# Minibinder edits against the glycine cleavage system H protein

Target, glycine cleavage system H protein from Nannocystis (possibly a single domain): MPGYSMSDYPTDLRYTKDHIWVRVTGARWRVGLTSFFAAQLSDVVFVKLPETGKAFATGDAFGLVESVKTVQDLFMPASGTTVALNEDVCDEPELVNTDPYGDGWFVEITPRDASELNSLMDARAYEAYVKSEE

Starting binder, 78 residues: SNEEVIAELRKIGLYEQPEEIRKTVSELMEEIGGYRAMIAFHPENSEDYDKLDAEMMNKFELVPMLNALMREAKRALQ

The target site combines strand residues V45, F46, K48, E66, S67 and V71, loop residue V68, and an acidic stretch spanning D88 to E94. The binder faces it with helices 2 and 3. All structures and binding outcomes here are computed, and none has experimental support. Each candidate is built from, and compared with, the best design so far, called the current lead.

## R71K

R71K, placed in the starting design, shifts predicted binding strongly in the favorable direction. On helix 3, arginine rests against target E92 and forms a salt bridge with E94. Lysine keeps these contacts and also bridges to E92, while binder K74 gains a bridge to target D88. Lysine may fit these clustered carboxylates better in this background. The edit is kept.

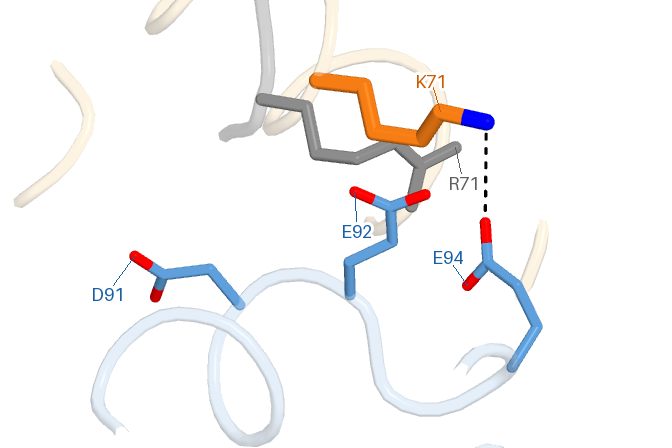
R71K beside target D91, E92 and E94, with the old side chain gray, the new one orange and target residues blue. These views use one predicted model apiece and draw its polar contacts as dashes; some don't hold up in repeat predictions, and the text doesn't count them.

## I32F, M70I and K71Q

Should I32F, M70I and K71Q be adopted, the target is expected to be held far more weakly. No reliable pose emerges. In the lead, binder I32 grazes target E66, M70 lies against D91, and K71 pairs with E92 and E94. Removing the lysine's charge is a plausible cause, though not an isolated one. The lead stands.

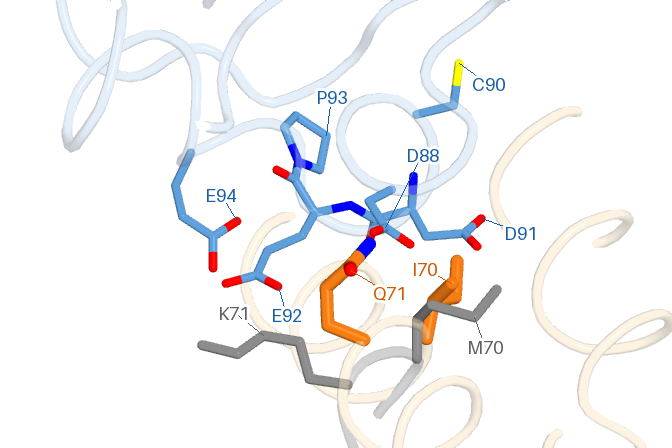
K71Q and M70I laid onto the earlier pose, near target D88 and C90 through E94.

## S26E

The S26E variant appears, in the prediction, to bind less strongly than the current lead. On helix 2, serine has no lasting contact, whereas glutamate lies against target F46. The added contact does not explain the decline, and the edit is set aside.

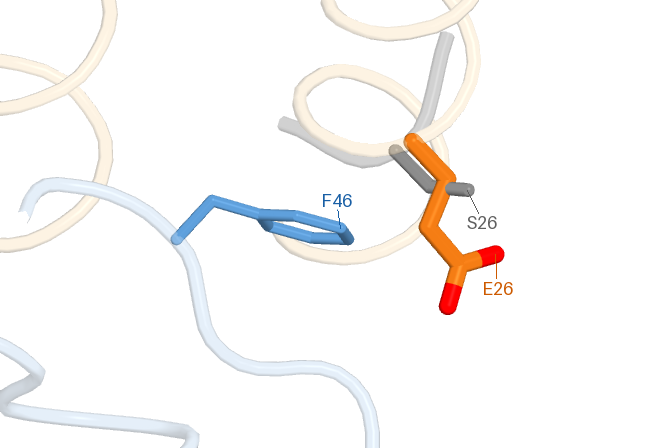
S26E beside target F46.

## A7E and S26E

Carrying A7E and S26E, the binder is predicted to bind less readily. Position 7, on helix 1, stays clear of the target, and binder E26 again meets target F46. The result resembles S26E alone, and the pair is dropped.

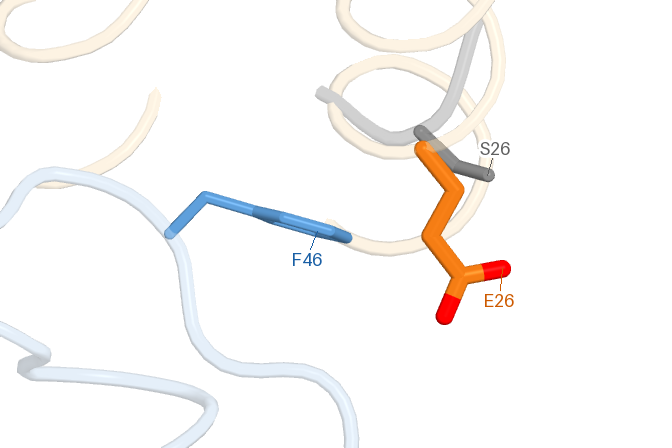
S26E and target F46 in the candidate with A7E.

## D50E and P64M

With D50E and P64M, the modelled binder grips the target far better. Both lie on helix 3, but position 50 makes no stable contact before or after. Binder P64 only brushes target V45, whereas methionine packs against it. Fuller hydrophobic contact and removal of a helix-straining proline could both help, although P64M is not tested alone. Both edits carry forward.

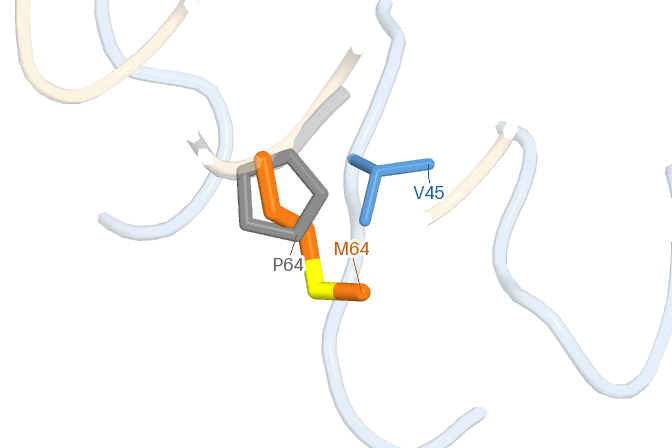
P64M beside target V45.

## E19A, S26E and N45R

With E19A, S26E and N45R in place, predicted engagement is worse than in the current lead. Binder positions 19 (helix 2) and 45 (a loop) remain off the interface, and E26 once more touches target F46. The contacts offer no explanation, and the lead is unchanged.

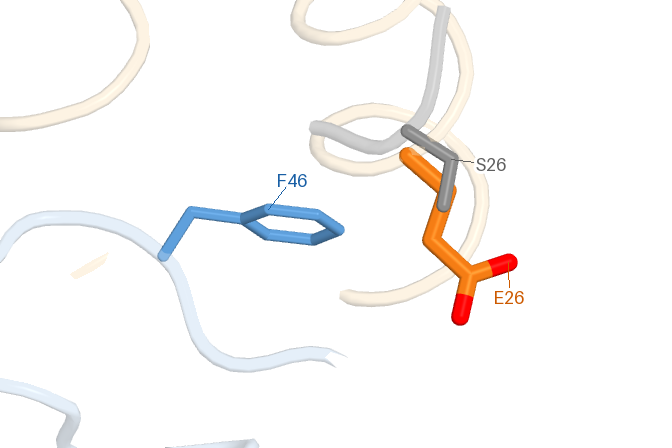
S26E and target F46 in the candidate with E19A and N45R.

## Y15E, P18K and S26E

Y15E, P18K and S26E, placed in helix 2 of the current lead, shift predicted binding favorably. Binder E15, like the tyrosine, makes no steady contact, K18 now just reaches target D91, and E26 rests on F46. Binder K71 also gains packing against target E94, and K74 a salt bridge to E92. Given the earlier S26E results, the gain probably depends on its companions or on the combination. All three are kept.

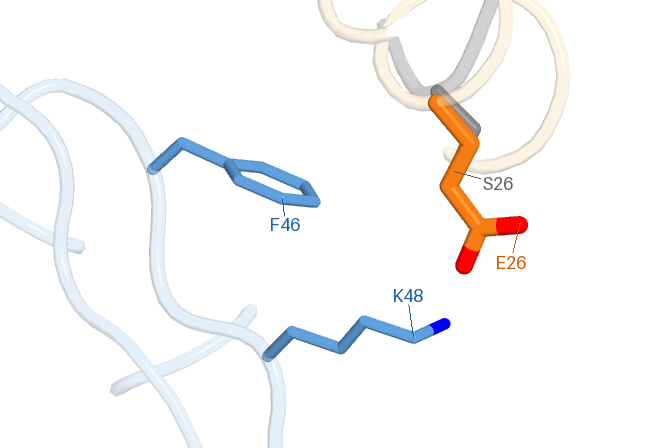
S26E beside target F46 and K48.

## I32N and F60Y

Should I32N and F60Y be adopted, the predicted hold on the target weakens. Binder N32 loses the isoleucine's faint contact with target E66. Binder Y60 still touches target V45 and V68, but trades S67 for packing and a hydrogen bond with E66. That bond may not repay making both positions more polar. Neither edit is retained.

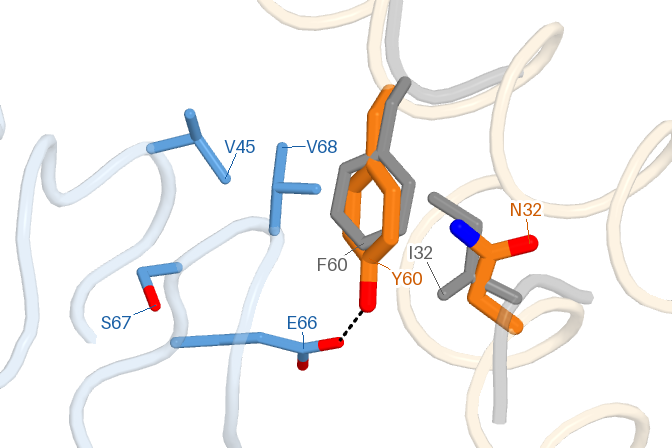
F60Y and I32N near target V45, E66, S67 and V68.

## R22S, E26R and M29R

The R22S, E26R and M29R variant is predicted to bind far less strongly than the current lead. It has no dependable pose. Serine cannot reproduce the salt bridge from binder R22 to target D91, and arginines replace both E26 and M29, which cover target F46. Either change could be damaging, and the candidate is discarded.

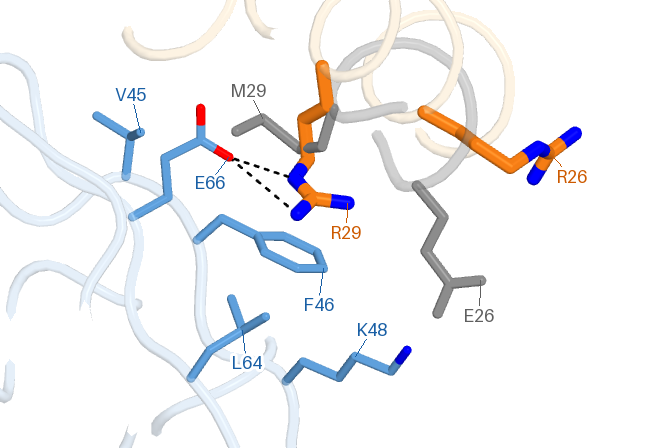
M29R and E26R with target V45, F46, K48, L64 and E66.

## V25L, V63I and M70L

Carrying V25L, V63I and M70L, the binder is expected to bind much less readily. These positions keep their respective target partners, F46, V45 and D91. Elsewhere, binder K18 gains a bridge to target D91, but K71 stops packing against E94. Binder R36 moves from target V71 to T70 and loses its hydrogen bond to the V68 backbone. The altered shapes may displace the helices despite conserved hydrophobicity. The lead stands.

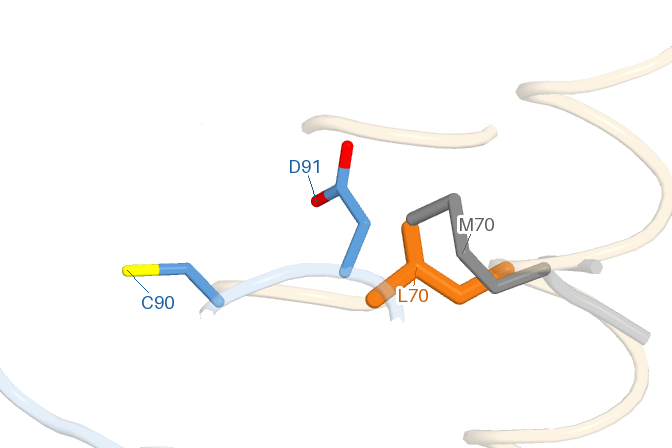
M70L beside target C90 and D91.

## E26M, M29T and R36H

With E26M, M29T and R36H, the modelled grip is far worse. In the lead, binder R36 bridges to target E66, hydrogen bonds to the S67 and V68 backbone, and lies against V71. The shorter, mostly neutral histidine does none of this, a likely contributor. Binder T29 retains target F46 and E66, but M26 leaves F46 and M64 leaves V45. The edits are dropped.

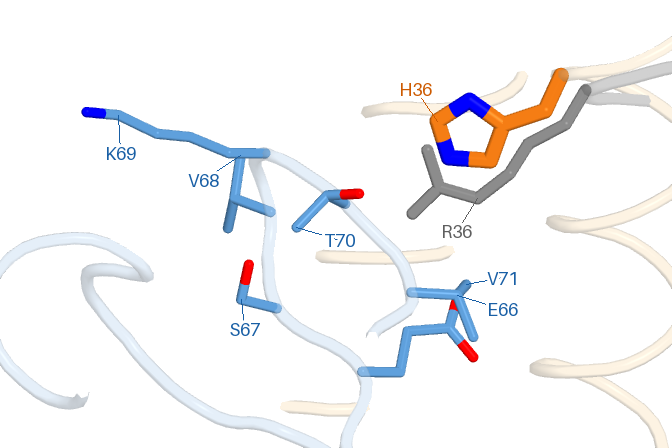
R36H beside target E66 through V71.

## E26I, N67H and K71Q

With E26I, N67H and K71Q in place, predicted engagement is far worse than in the current lead. Binder I26 still meets target F46. Binder H67 preserves the asparagine's hydrogen bond to the target V45 backbone and its P93 contact, and adds packing against V45. Binder Q71 keeps target E92 but loses E94, salt bridge included, again suggesting that charge matters here. None is kept.

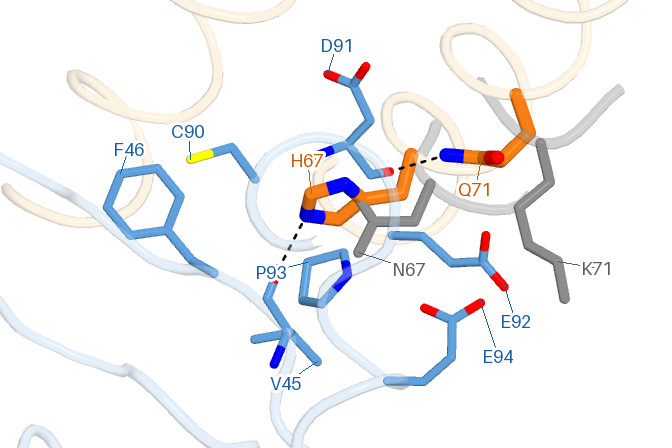
N67H and K71Q near target V45, F46 and C90 through E94.

## R36Q and V63I

R36Q and V63I, placed in the current lead, shift predicted binding unfavorably. Binder I63 contacts target V45 as valine does. Binder Q36 hydrogen bonds to target E66 but forfeits the salt bridge, backbone bonds and V71 contact. As with histidine, arginine's reach and charge seem hard to replace. The lead is unchanged.

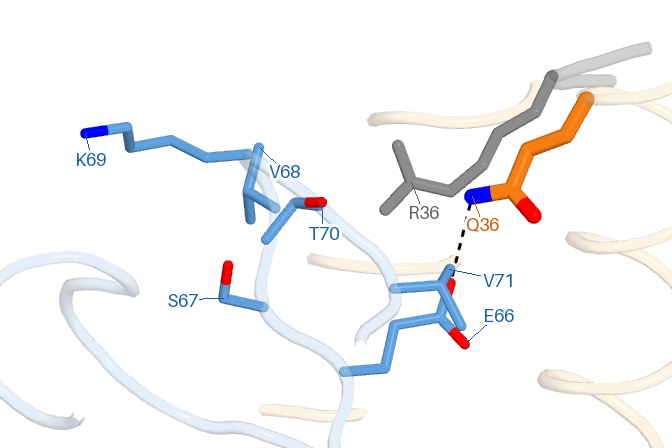
R36Q beside target E66 through V71.

## V5T, I12L and Q17R

Should V5T, I12L and Q17R be adopted, the target is predicted to be held more tightly. These binder positions lie in helix 1, a loop and helix 2, respectively, and none steadily touches the target before or after. Their contacts leave the gain unexplained. All three carry forward.

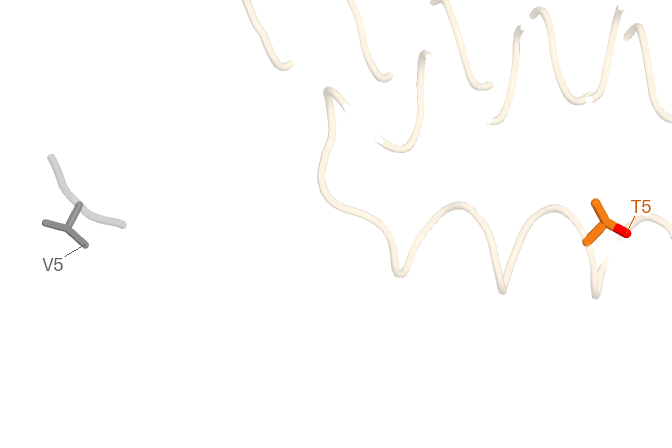
V5T, with the old binder laid onto the new pose and no target residue close enough to draw.

## F60A, N67Y and K74F

The F60A, N67Y and K74F variant appears to bind far less strongly, by prediction, than the current lead. No trustworthy pose is found. The edits remove the ring covering target V45, S67 and V68, the amide at the V45 backbone, and the charge pairing with D88, D91 and E92. Their effects cannot be separated, and all are rejected.

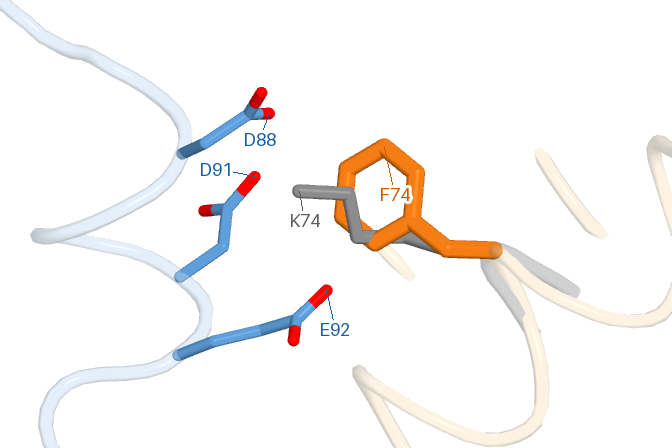
K74F laid onto the earlier pose, beside target D88, D91 and E92.

## R22M, E26N and I32F

Carrying R22M, E26N and I32F, the binder is predicted to bind much less readily. Its placement is again uncertain. The edits remove the charges that pair binder R22 with target D91 and, in this lead, binder E26 with target K48. They also put a bulky ring near target E66. The lead stands.

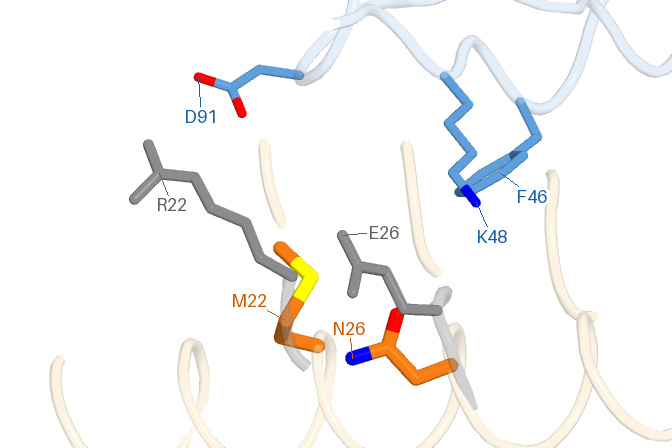
R22M and E26N with target F46, K48 and D91.

## E26N and K71R

With E26N and K71R, the modelled binder grips the target about the same. Binder N26 loses the bridge to target K48 and only skims F46. Binder R71 matches the lysine's contacts with target E92 and E94, and K74 adds packing against E92. Lysine's early advantage may therefore depend on context, or the changes may offset each other. The lead is retained.

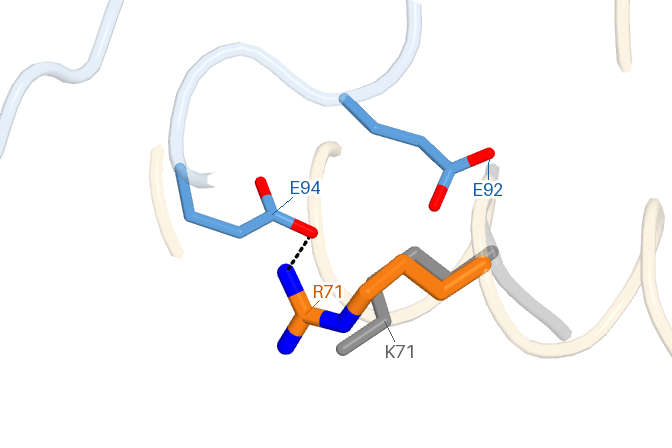
K71R beside target E92 and E94.

## What the target favors

The best design combines V5T, I12L, Y15E, Q17R, P18K, S26E, D50E, P64M and R71K. Its interface is confidently modelled, and its predicted binding far exceeds that of the start.

Final binder: SNEETIAELRKLGLEERKEEIRKTVEELMEEIGGYRAMIAFHPENSEDYEKLDAEMMNKFELVMMLNALMKEAKRALQ

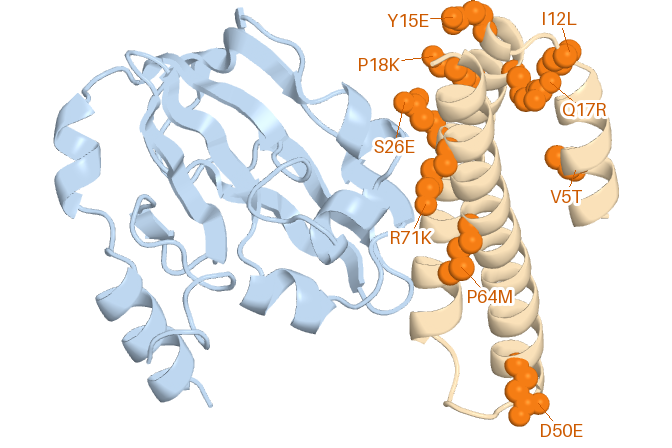
The final complex, with the target pale blue, the binder pale orange and side chains that differ from the start as orange spheres.

The predictions favor positive side chains facing the target's acidic stretch: binder R22 at D91, K74 at D88, D91 and E92, and lysine, or in some settings arginine, at position 71 against E94. They also favor arginine at binder position 36, long enough to reach both target E66 and the neighboring backbone.

Hydrophobic packing complements these charges. Binder V25 and M29 cover target F46, while F60, V63 and M64 cover V45, M57 meets V68, and M70 lies against D91. Binder N67 supplies a hydrogen bond to the target V45 backbone. Glutamate at binder position 26 depends on its background.

The predictions disfavor candidates that neutralize binder positions 22, 36, 71 or 74, replace F60 or I32, or reshape the packing at 25, 63 and 70 together. These cautions rest on combined edits, so individual contributions remain inferences. An added contact alone does not ensure better predicted binding.